Mutating an antibody against ribosomal protein bS20

The target is small ribosomal subunit protein bS20 from an Acidobacteriota bacterium: MANIKSAAKKARRDVKARLRNRGSRSSLKTQLKSFDALILSGNRAEALKLLPAIFGLVDRAQKTGLIHKNAANRKKSRLSIKVKKLK

The starting antibody Fv, numbered sequentially along each chain, is: VH: EVQLVQSGGGLVQPGRSLRLSCTASGFTFGNYWMSWVRQAPGKGLEWVGFIIFKFLDYTTEYAASVKGRFTISRDDSKSIAYLQMNSLKTEDTAVYYCTRWSILDHYWGQGTLVTVSS VL: DVVMTQSPLSLPVTPGEPASISCRSSQSVLSSNGRNYLDWYLQKPGQSPQLLIYLASNRASGVPDRFSGSGSGTDFTLKISRVEAEDVGVYYCMQNLDLSNYTFGPGTKVDIK

Co-folded model of the target and the binder:
């Protein structure tokens, strides 16, 4: 199980690496999947504490044009629903 | 750079109300929890409460000592967090800090003194 | 509520020497996933508090490596391997295991002898 410091550091590093759009969509999808797994491996309180980092990643992807605003909002909403269901 | 600039403190009589403001800049305000912590003169830190972001319906939690009297709110369009303090008591006298909370980083405002005295 | 205690409450130090602060919680702050939700803060004179250690043992960004945290469950320690003059202030532990009722220890005042 990845620790929270490692996951947050990875998320920040990954956002900084995204100055190019082409291969970045595949990398973004991979990073979001990895972050989803990390969030869901913790209890609800732990998952809630991780959400700011992944929301930052999603917002930067939207600002750089990697994903549309509607897709960014949908991802945040779906992650929030998943976290609400955790014990 | 992250900044949290606080305002709204002062001297008030017991039973009265006061609203504190915390204006944020340098980060995406809507992605973060905002929290309030207070420190009575010469004493330690006491958590007051927090407000979560929009995607979790702005859920709030409060310390037992203030629940029912204090209300935390936020205006994401203005990047401002608020602490509404009603039915103030002398034991509420403290410096109040707003904080931006995350796992890795906590940023704190400069603090605002609230004095509750007759 | 989870009651936090600290020892000592006052700690006079000599620059260059090690220092150690103990924190104890009335209930375990260890999560089911093996994480200890225990932070350490430093409030330097006249300043707002700053985060030193999170999750019991992780240094926050910019914190010198002379600071280290350890412990699990109910017993935690902050160590300063070689105290510097800038390390004076009040050190607080804080538990944040659940989403509500975060609680701080009473603080340990570190001063130069």

All structures and outcomes here are predictions from a model, and real binding may differ.

What does R to P at position 59, in light CDR-L2, do?

Result: The design ranks about level with the parent, the best design so far, which stays in place. Neither side chain keeps steady contact with the target, which probably explains why so different a residue is tolerated.

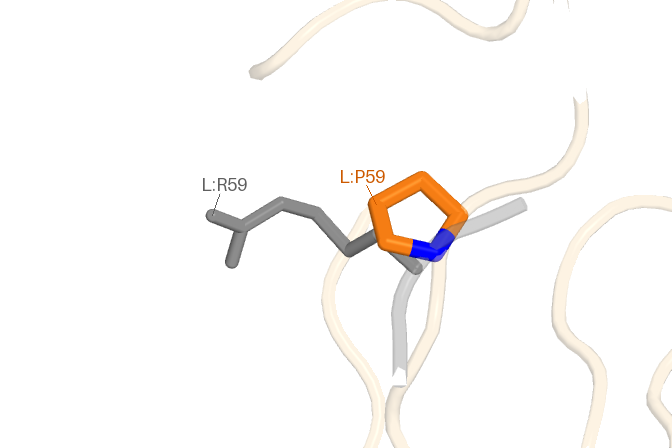
Light R59P, with no target residue near enough to draw; close-ups show the old side chain in gray, the new in orange and target residues in blue. The close-ups each come from a single predicted structure, whose polar contacts are dashed; the description keeps to bonds found in a majority of the models.

What about N to L at position 33, in light CDR-L1?

Result: Predicted affinity is essentially unchanged, and the parent is kept. N33 hydrogen-bonds to target E46 and packs against it. Leucine cannot make that bond and lies against target G42 in a shifted pose, which may offset the loss.

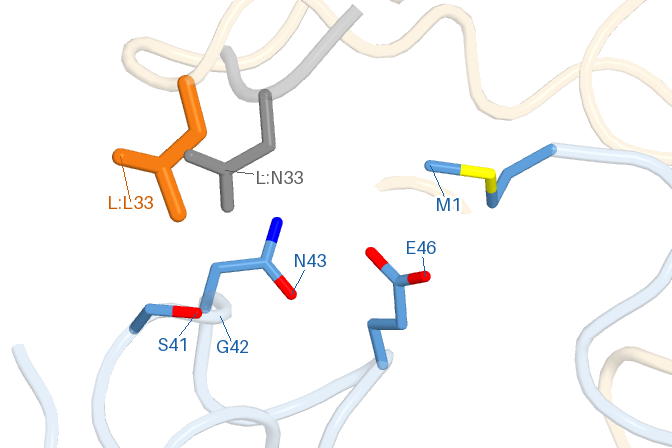
Light N33L with target M1, S41, G42, N43 and E46.

How does S to D at position 31, in light CDR-L1, fare?

Result: It ranks worse and is dropped. The serine hydrogen-bonds to target E46, while the mutant cannot be placed on the target with confidence. Repulsion between the new carboxylate and E46 is a plausible cause.

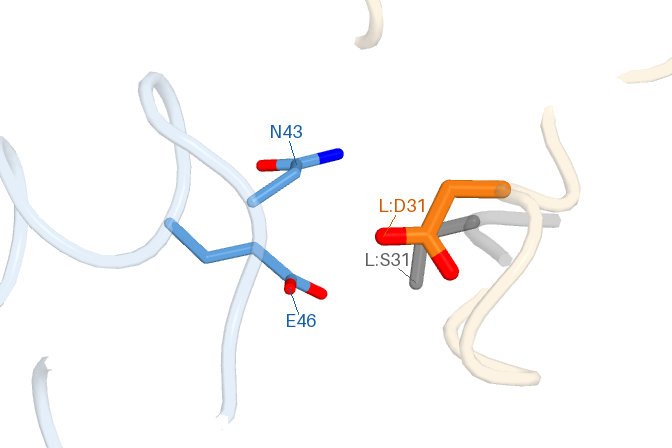
Light S31D, overlaid on the parent's pose, with target N43 and E46.

What follows from D to G at position 57, in heavy CDR-H2?

Result: The ranking hardly moves, so the parent stands. D57 forms a salt bridge with target K84, and glycine makes no lasting contact. The bridge seems to contribute little, as is common for charge pairs exposed to water.

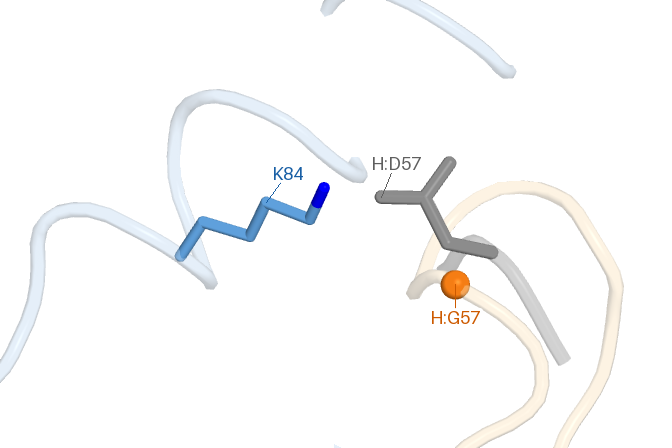
Heavy D57G with target K84.

What happens with L to I at position 97, in light CDR-L3?

Result: The design is predicted to bind about as well as the parent and is not kept. Leucine only grazes target K49, and isoleucine has no steady partner. Elsewhere, heavy L104 meets target R12, and light N33 and R35 reach target I4, with no evident benefit.

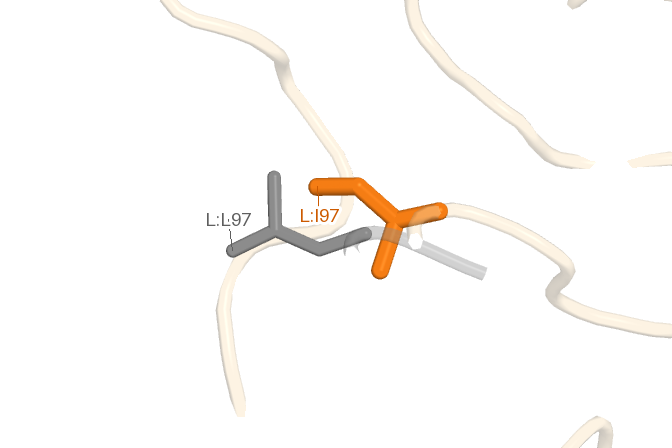
Light L97I, with no target residue close enough to show.

And Y to W at position 37, in light CDR-L1?

Result: Predicted affinity increases, and this design becomes the parent. Tyrosine hydrogen-bonds to target E46 and packs against E46 and K49. Tryptophan keeps the packing and extends it to target L50. The broader ring probably covers more nonpolar surface, outweighing the loss of that hydrogen bond and of heavy I103's contact with K49 in this model.

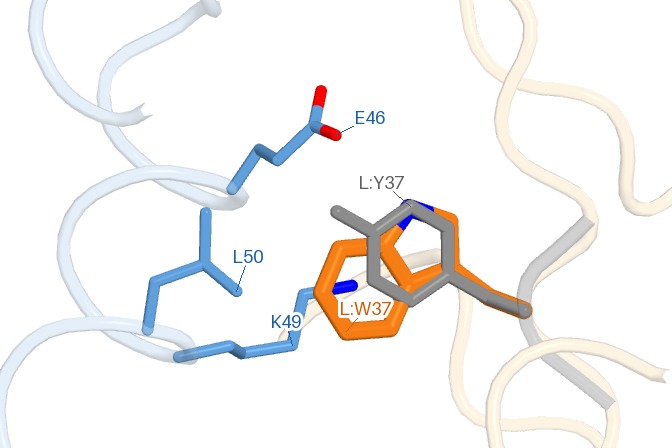
Light Y37W with target E46, K49 and L50, the parent overlaid on the new pose.

What does W to F at position 33, in heavy CDR-H1, bring?

Result: The design is predicted to bind worse and is set aside. Tryptophan rests against target L48 and K49, but phenylalanine reaches only L48. The smaller ring apparently leaves the lysine's long hydrocarbon stem less well covered.

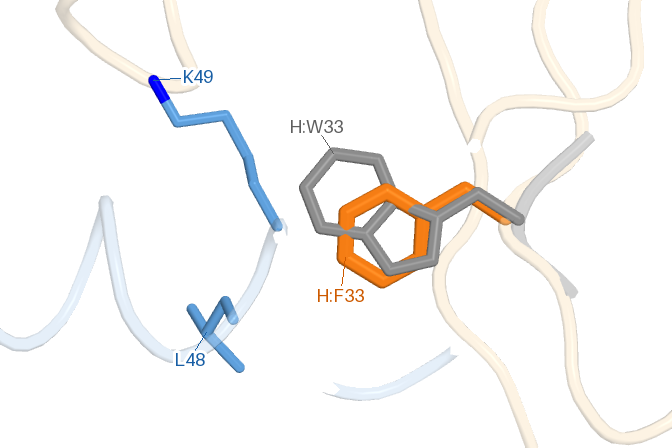
Heavy W33F with target L48 and K49, the parent overlaid on the new pose.

How does N to Y at position 31, in heavy CDR-H1, compare?

Result: It ranks worse, leaving the parent in place. Asparagine packs against target F55 and hydrogen-bonds to target D59. Tyrosine still meets F55 and adds packing and a hydrogen bond with target K76, but loses D59. This suggests that a compact polar residue able to pair with D59 fits best.

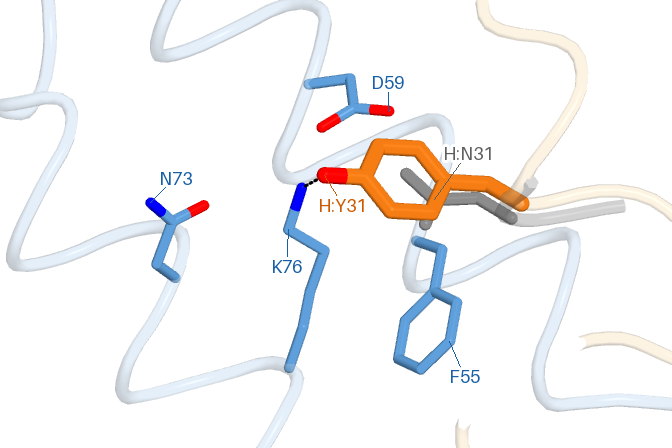
Heavy N31Y with target F55, D59, N73 and K76.

What about W to M at position 33, in heavy CDR-H1?

Result: Predicted affinity decreases, so tryptophan stays. Methionine gives up the packing on target L48 and only brushes K49. Taken with the phenylalanine design, this implies that the site needs tryptophan's broad, flat surface as well as its hydrophobicity.

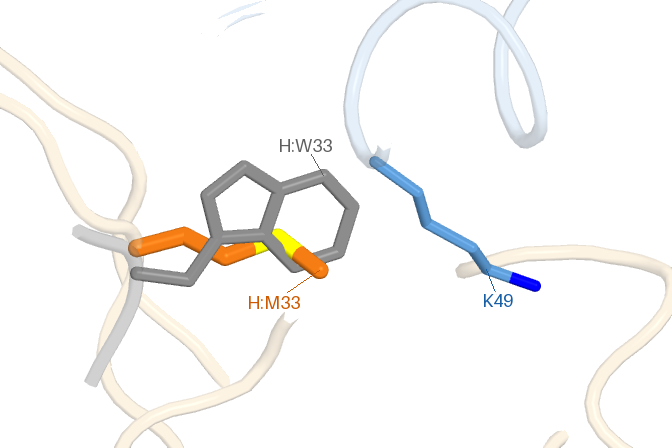
Heavy W33M with target K49, the parent overlaid on the new pose.

What is the effect of D to K at position 98, in light CDR-L3?

Result: The design ranks much like the parent, which is retained. Aspartate makes only glancing contact with target K49, and lysine makes none that persists. Charge here appears to matter little.

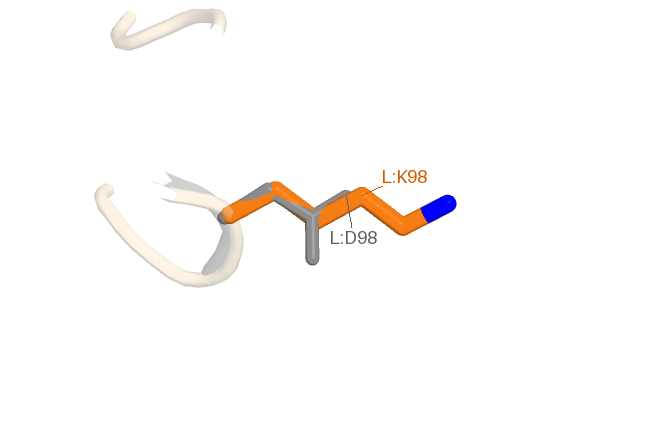
Light D98K, the parent overlaid on the new pose, with no target residue in drawing range.

What comes of L to E at position 104, in heavy CDR-H3?

Result: This design ranks better and takes over as the parent. Leucine packs against target A53, whereas glutamate has no steady partner, so local contacts do not explain the gain. Elsewhere, heavy N31 gains a hydrogen bond to target K76, and heavy T28 loses one to target D59. Heavy F55 trades target L51 and S80 for K76 and S77. This resettling may help, as may added negative charge near a lysine-rich target.

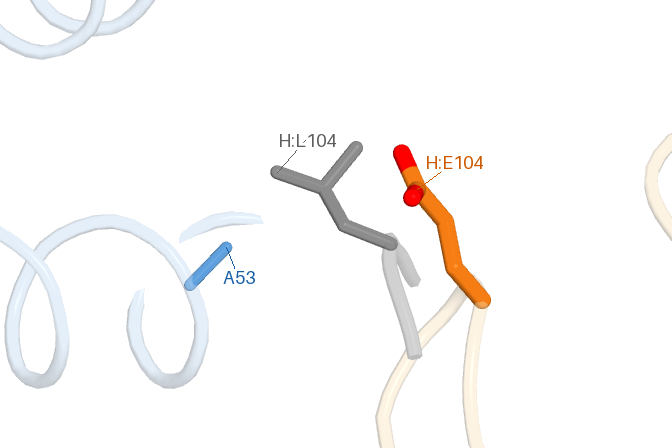
Heavy L104E with target A53.

How does F to W at position 53, in heavy CDR-H2, turn out?

Result: The design is predicted to bind better and is carried forward. Phenylalanine sits on target L51, P52 and F55. Tryptophan keeps these, reaches target L48 and hydrogen-bonds to target S80. Its larger ring and indole NH seem to suit a hydrophobic patch with a polar edge, even though heavy F55 loses contact with target F55 and heavy L56 with target L48.

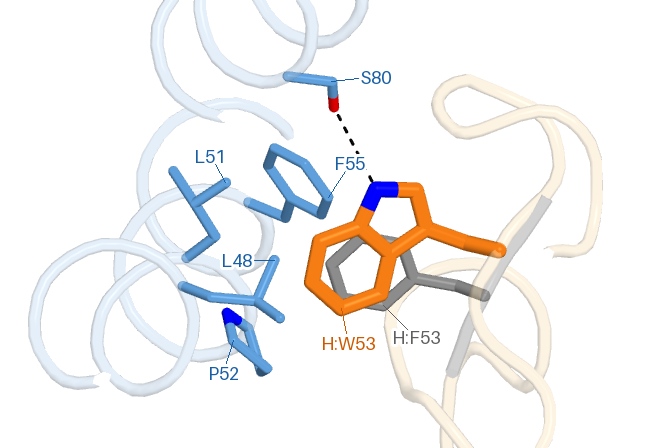
Heavy F53W with target L48, L51, P52, F55 and S80.

What does D to P at position 98, in light CDR-L3, do?

Result: Predicted affinity decreases sharply, and the mutation is discarded. Aspartate just skims target A45 and K49, while proline packs against both and E46. Among other rearrangements, light L97 loses its backbone hydrogen bond to K49, and heavy N31 its bond to target K76. Since lysine is tolerated here, the likely cause is proline distorting the loop, which extra packing does not repay.

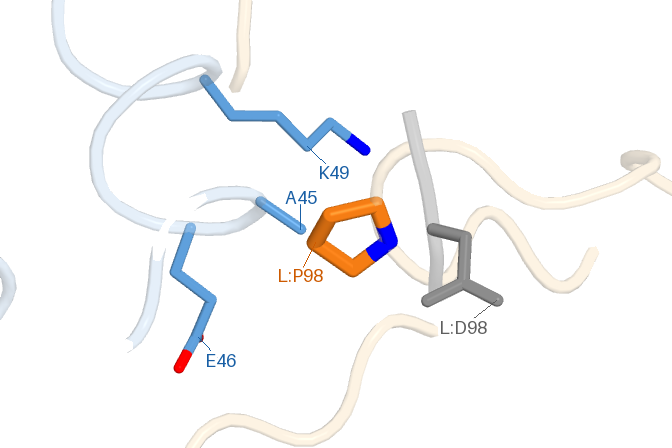
Light D98P with target A45, E46 and K49.

What happens with I to P at position 103, in heavy CDR-H3?

Result: It ranks far worse, and the parent remains. Isoleucine packs against target K49 and L50, and proline keeps only K49. The lost hydrophobic contact may be part of the cause, and proline may also force the loop into a less suitable shape.

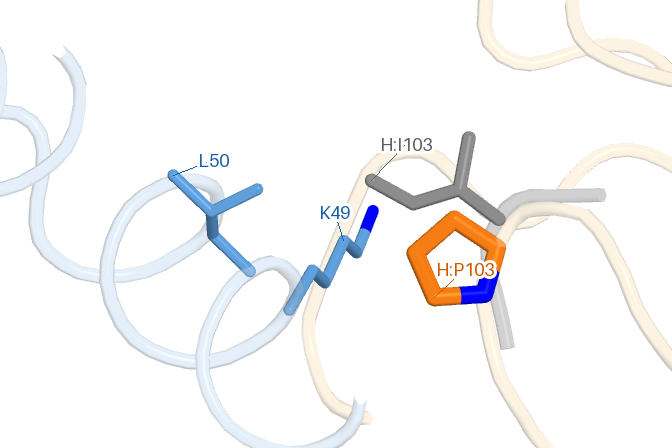
Heavy I103P with target K49 and L50.

And Y to R at position 32, in heavy CDR-H1?

Result: The design is predicted to bind worse and is not adopted. Tyrosine packs against target P52, while arginine forms a salt bridge with target D59 instead. Heavy F55 gains contact with target S80, but heavy N31 loses its hydrogen bonds to D59 and K76. The bridge seems a poor exchange for the ring's packing and the asparagine's bonds.

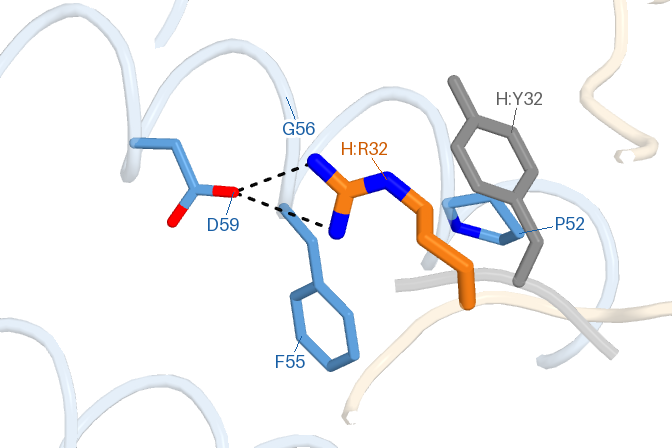
Heavy Y32R with target P52, F55, G56 and D59.

The best design overall combines light Y37W, heavy L104E and heavy F53W. It ranks far better than the start, and its interface is predicted with confidence.

Its sequence is: VH: EVQLVQSGGGLVQPGRSLRLSCTASGFTFGNYWMSWVRQAPGKGLEWVGFIIWKFLDYTTEYAASVKGRFTISRDDSKSIAYLQMNSLKTEDTAVYYCTRWSIEDHYWGQGTLVTVSS VL: DVVMTQSPLSLPVTPGEPASISCRSSQSVLSSNGRNWLDWYLQKPGQSPQLLIYLASNRASGVPDRFSGSGSGTDFTLKISRVEAEDVGVYYCMQNLDLSNYTFGPGTKVDIK

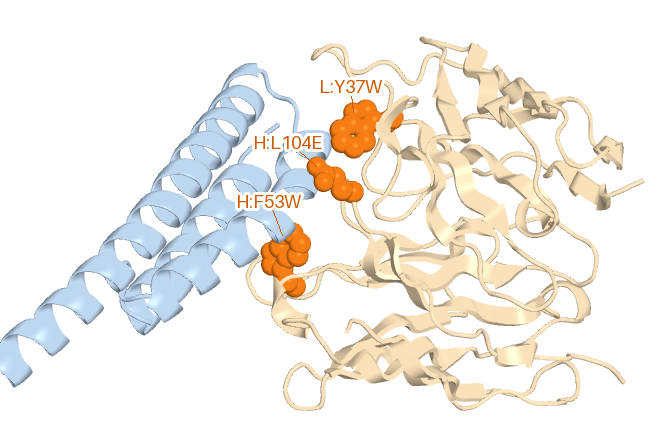
The final complex, with the target in pale blue, the antibody in pale orange and the mutated side chains as orange spheres.

What does this target want from a binder?

The predictions favor broad aromatic side chains over the helical surface formed by target L48, K49, L50, L51, P52 and F55. Tryptophan is preferred at heavy 33, heavy 53 and light 37, supported by heavy Y32 on P52 and heavy I103 on K49 and L50. Target K49 is central, also meeting heavy W101 and the backbone of light N96 and L97.

Around this core, the models favor compact polar partners: heavy N31 for target D59 and K76, and light S31 for target E46, which also pairs with light R35 and, in the final model, hydrogen-bonds to light W37. Glutamate is favored over leucine at heavy 104, for uncertain reasons, while the salt bridge from heavy D57 to target K84 appears dispensable.

The predictions argue against a smaller residue at heavy 33, an acid at light 31, tyrosine at heavy 31, arginine at heavy 32, and proline at light 98 or heavy 103.